The starting design was a 76-residue minibinder that lay along an exposed strand of its target, an acyl-CoA thioester hydrolase from Pseudonocardiales. All structures and binding effects described here were computed, and none was measured in a laboratory.

Target sequence: MSSTYDVDVAVRWSDQDPYQHVNHAKVVTLLEDARTALLFDAAARAGVAAFEAGLLVARVDVRYRRPIPWTRRGVHARMWAHSVRAASFTVGYELLLPDDGNGWDPKPAVTADTQLVPYDLAAARPRRLTDEERTFLARYEVSA

Starting design: GLEIEVLNPKDAQAYAQRLAAEIQEDMRKFPAPVVPRRDENGETVYVAQFENDRVNVETEADTEEEAEALVEFFFQ

The binder's third strand paired backbone to backbone with the target's V60, V62 and Y64, flanked by salt bridges from binder E51 to target R59 and binder E60 to target R65. Its first helix rested on the target's H24, A25 and V28. Its second helix brought L70, F73, F74 and F75 against the target's H21, H24 and the stretch from Y64 to I68.

## Mutant 1: V57W and F75S

V57W with F75S gave a large predicted loss against the starting design. Both binder residues had packed on the target's H24 and Y64. The tryptophan kept those partners and reached the target's V28 and V62, but the small, polar serine made no steady contact. Losing the phenyl ring or crowding the strand could each explain the result.

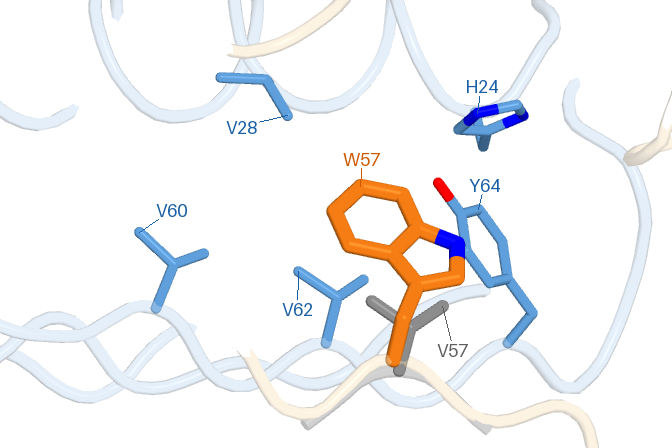
V57W near target H24, V28, V62 and Y64, with the old side chain gray, the new one orange and target residues blue. Throughout, dashed lines are the polar contacts of just the one model drawn; the text counts only contacts that most of the models share.

## Mutant 2: N56F and F75Q

Predicted binding was sharply reduced by N56F and F75Q. Binder N56 had paired with the backbone of target V60 and V62 and lain against D61, an acidic neighbor that may suit a phenyl ring poorly. F75 again gave way to a polar residue. The mutant could not be placed reliably on the target, so its contacts are unknown.

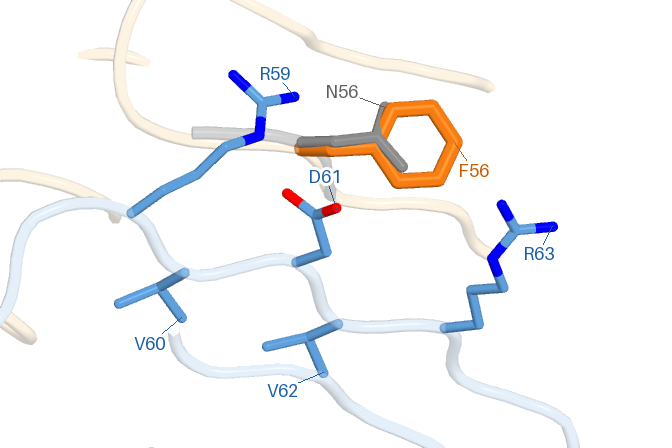
N56F beside the target's R59 to R63.

## Mutant 3: N8R, N52D and D53V

Together, N8R, N52D and D53V produced a large predicted loss. The binder's N8 had no steady partner, while N52 and D53 hydrogen-bonded through their backbones to target R59. Asparagine and aspartate often stabilize turns, so the changes may have distorted this one, though the modelled complex was too uncertain to tell.

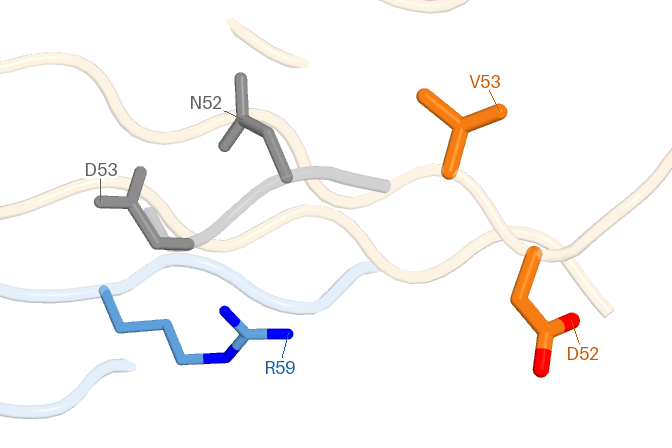
D53V and N52D near target R59, with the mutant laid onto the earlier design's pose.

## Mutant 4: R54A and L70D

R54A and L70D greatly reduced predicted binding. Alanine kept the binder's backbone bond to target V60. In the second helix, L70 had packed along the target's R65, R66 and P67, whereas aspartate only grazed R65 and P67. This suggests that a negative charge was no substitute for nonpolar packing, even beside arginines.

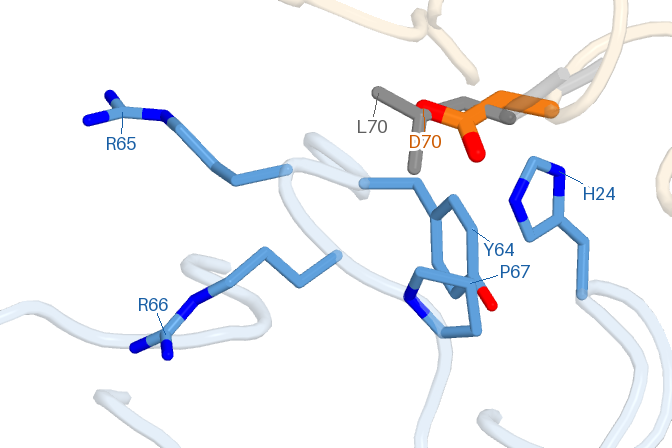
L70D with target H24, Y64, R65, R66 and P67.

## Mutant 5: A20V and R54Y

With A20V and R54Y, predicted binding was essentially unchanged, and the starting design remained the running best. Valine in the first helix touched the target's A25 and V28, as alanine had. Tyrosine kept the bond to target V60, which ran between backbones and so probably asked little of the side chain.

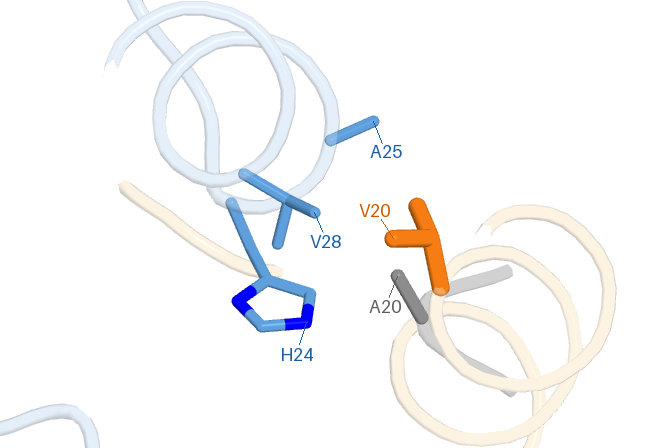
A20V against target H24, A25 and V28.

## Mutant 6: I23V and L70E

A large predicted loss followed I23V and L70E. Binder I23 had packed on target H24, and valine is a carbon shorter. Glutamate put an acid in place of the leucine that had covered target R65 to P67. No dependable binding arrangement emerged, but the result resembled that of the mutant carrying L70D.

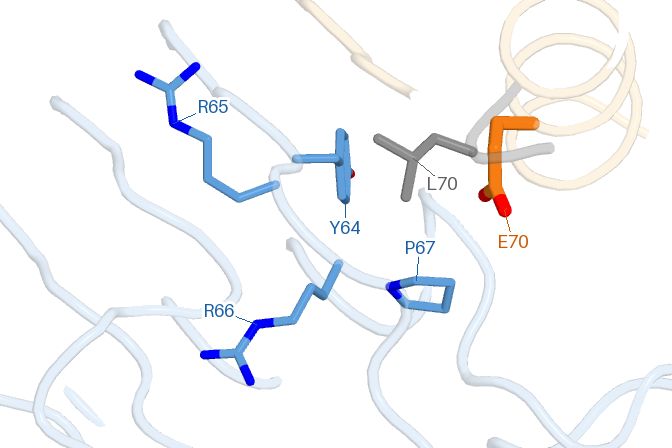
L70E beside the target's Y64 to P67.

## Mutant 7: V55P and F73R

Combining V55P and F73R left predicted binding much reduced. Binder V55 had only brushed the target's R59 and V60, while F73 had packed on its H21, P67 and I68. Proline lacks a backbone NH and could have disrupted the pairing strand. With the mutant's placement uncertain, its effect could not be separated from the arginine's.

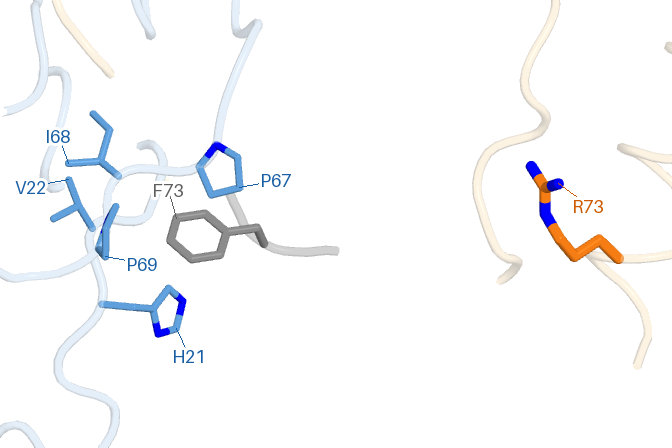
F73R near target H21, P67 and I68, with the mutant laid onto the earlier design's pose.

## Mutant 8: N52M and F73Y

N52M plus F73Y brought a predicted loss. Methionine lost the binder's backbone bond to target R59. Tyrosine stayed on the target's H21 and P67, trading packing on I68 for a hydrogen bond to its backbone. The binder's V57 and T59 also slipped off target H24 and Y64, respectively, hinting at a less snug strand.

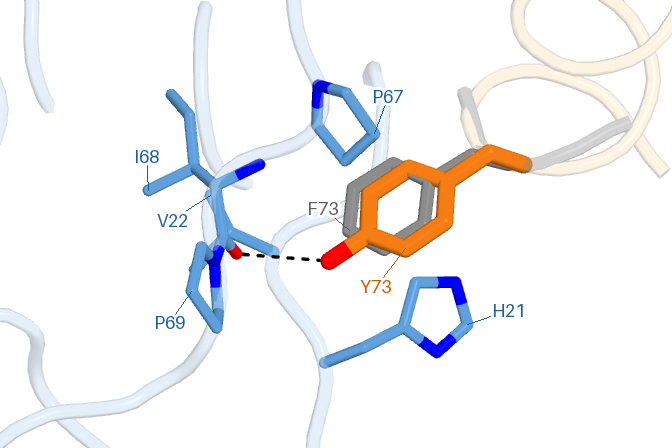
F73Y among target H21, V22, P67, I68 and P69.

## Mutant 9: Q17V and N52A

Predicted binding was reduced with Q17V and N52A. In the binder's first helix, glutamine and valine alike made only glancing contact with target T29. Alanine at 52 lost the bond to target R59, suggesting that asparagine helped hold the backbone in position. Valine's low helix propensity may also have contributed.

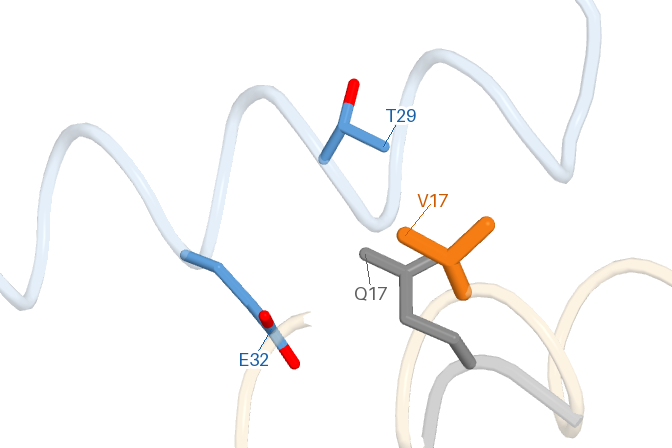
Q17V near target T29 and E32.

## Mutant 10: E60D and F74V

The changes E60D and F74V resulted in a predicted loss. Aspartate preserved the binder's backbone pairing with target Y64 and its salt bridge to R65. F74 had nestled among the target's N23, V27, Y64, R66, P67 and I68, and of these valine packed only on Y64. Neighboring binder F75 lost its packing too, making the missing ring the likelier cause.

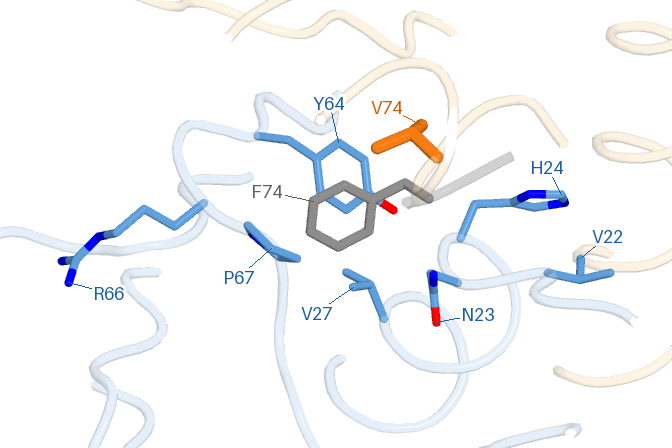
F74V with target N23, H24, V27, Y64, R66 and P67.

## Mutant 11: N52E and F73L

N52E and F73L also reduced predicted binding. Despite its charge, glutamate formed no steady contact with target R59, and the backbone bond disappeared. Leucine still packed on the target's H21 and P67 but lost I68 and the backbone bond to H21. Either change could have been responsible.

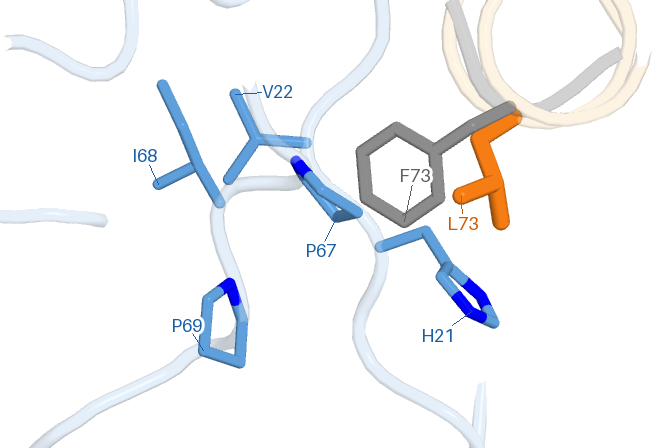
F73L beside target H21, P67 and I68.

## Mutant 12: V6N and L70F

For V6N with L70F, the predicted loss was large. Polar asparagine abandoned the binder's hydrophobic contact with target L56. Phenylalanine kept leucine's partners, target R65 to P67, but binder F74 lost target V27 and I68, and binder F75 lost Y64. The rigid ring may have nudged the second helix out of place.

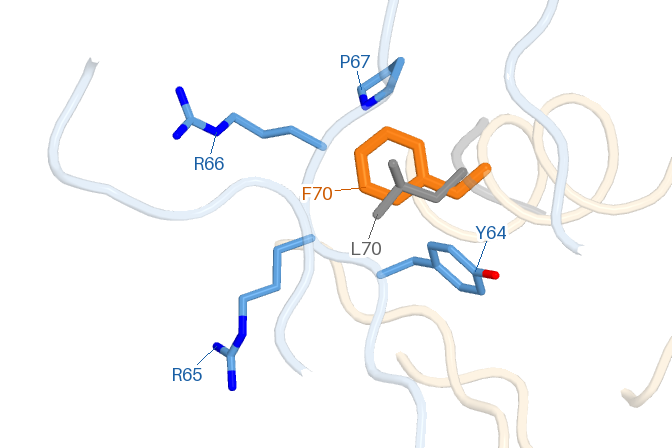
L70F against target Y64, R65, R66 and P67.

## Mutant 13: L2K and T59V

L2K and T59V gave a predicted gain, and this mutant became the running best. Binder L2 had scarcely reached target A58, and lysine had no steady partner. Valine packed on target Y64 as threonine had, with a methyl replacing the hydroxyl. That may suit an aromatic neighbor better, but the contacts offer no clear explanation for the gain.

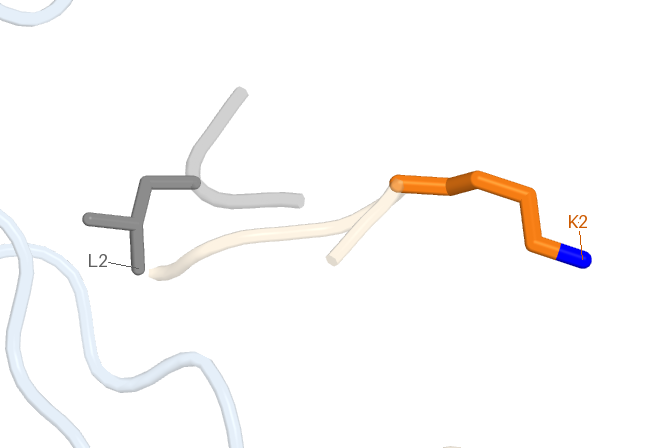
L2K, with the old binder laid onto the new pose and no target residue close enough to draw.

## Mutant 14: N8H and E60S

Adding N8H and E60S to the running best left predicted binding about the same, and neither was kept. Histidine, like asparagine, only skimmed the target near E52. Serine preserved the backbone pairing with target Y64 and replaced the salt bridge to R65 with hydrogen bonds, suggesting that the charge was dispensable.

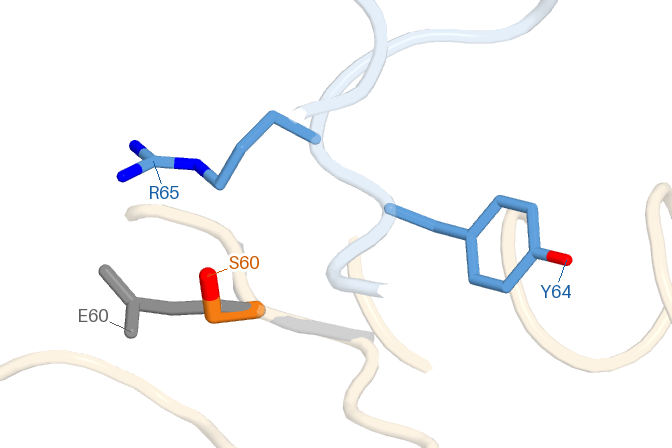
E60S with target Y64 and R65.

## Mutant 15: L7I and E51R

Predicted binding was improved by L7I and E51R, and both were carried forward. Isoleucine kept leucine's backbone pairing with target L55 and its packing on target V57. Nearby, binder V6, A12 and Q13 gained contacts with target G54, E32 and T29, respectively. Arginine turned the salt bridge with target R59 into a meeting of like charges, so a better-seated N-terminal region seems the likelier source of the gain.

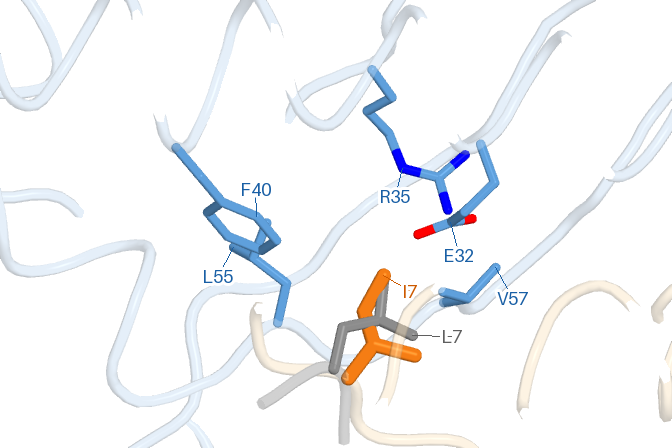
L7I among target E32, R35, F40, L55 and V57.

## Mutant 16: R51E, L70M and F73R

R51E, L70M and F73R yielded a predicted gain over the running best, and all were kept. Glutamate restored the salt bridge to target R59. Flexible methionine held the target's R65 and R66, left P67, and reached H24 and Y64. Arginine still packed on target H21 and P67, and added a salt bridge to D17 and backbone hydrogen bonds with N23 and H24.

F73R had accompanied a large predicted loss in mutant 7, so either the proline was to blame there or the arginine needed this new setting. No change here was tested alone.

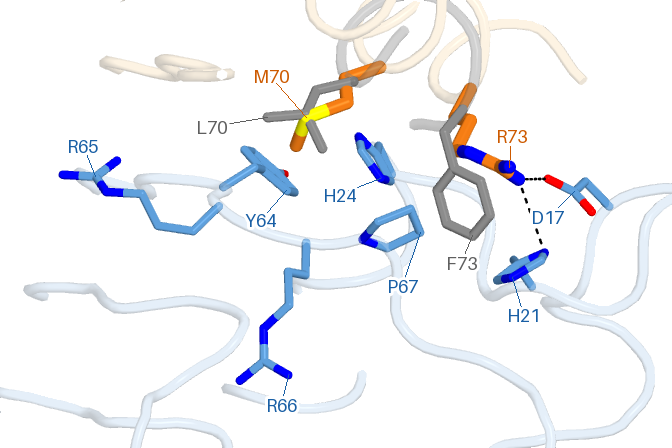
F73R and L70M with target D17, H21, H24 and Y64 to P67.

## What this target wants

Mutant 16 was the best design overall, with a confidently modelled interface and a large predicted gain over the start. It carried L2K, L7I, T59V, L70M and F73R, with position 51 back to glutamate.

Final design: GKEIEVINPKDAQAYAQRLAAEIQEDMRKFPAPVVPRRDENGETVYVAQFENDRVNVEVEADTEEEAEAMVERFFQ

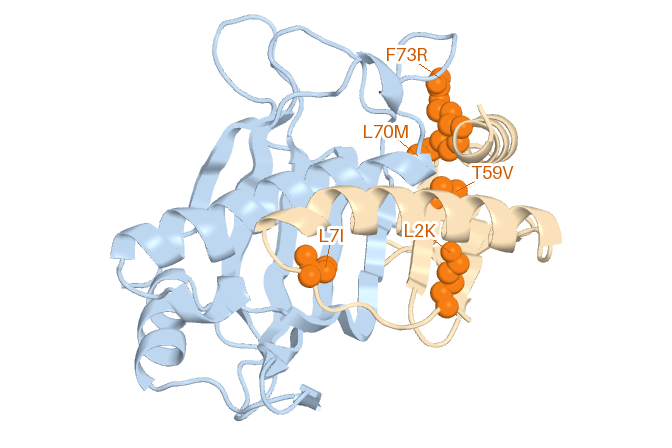
The final complex, with the target pale blue, the binder pale orange and side chains that differ from the start as orange spheres.

The predictions favor a binder strand whose positions 54, 56, 58 and 60 pair with the backbone of target V60, V62 and Y64, with compact valines at 57 and 59 against Y64. Binder positions 54 and 60 tolerated other side chains, while every mutant replacing N52 had reduced predicted binding. Near the N-terminus, the favored residues are hydrophobic: I4, V6 and I7, packing around the target's G54 to V57.

In the second helix, the predictions favor a flexible nonpolar residue at 70, phenylalanine at 74 and, alongside M70, an arginine at 73 that reaches target D17. They argue against an acid or a ring at 70, a small residue at 74, a polar one at 6 or 75, and proline or bulky aromatics at 55 to 57. Because changes always came in groups, each preference remains an inference.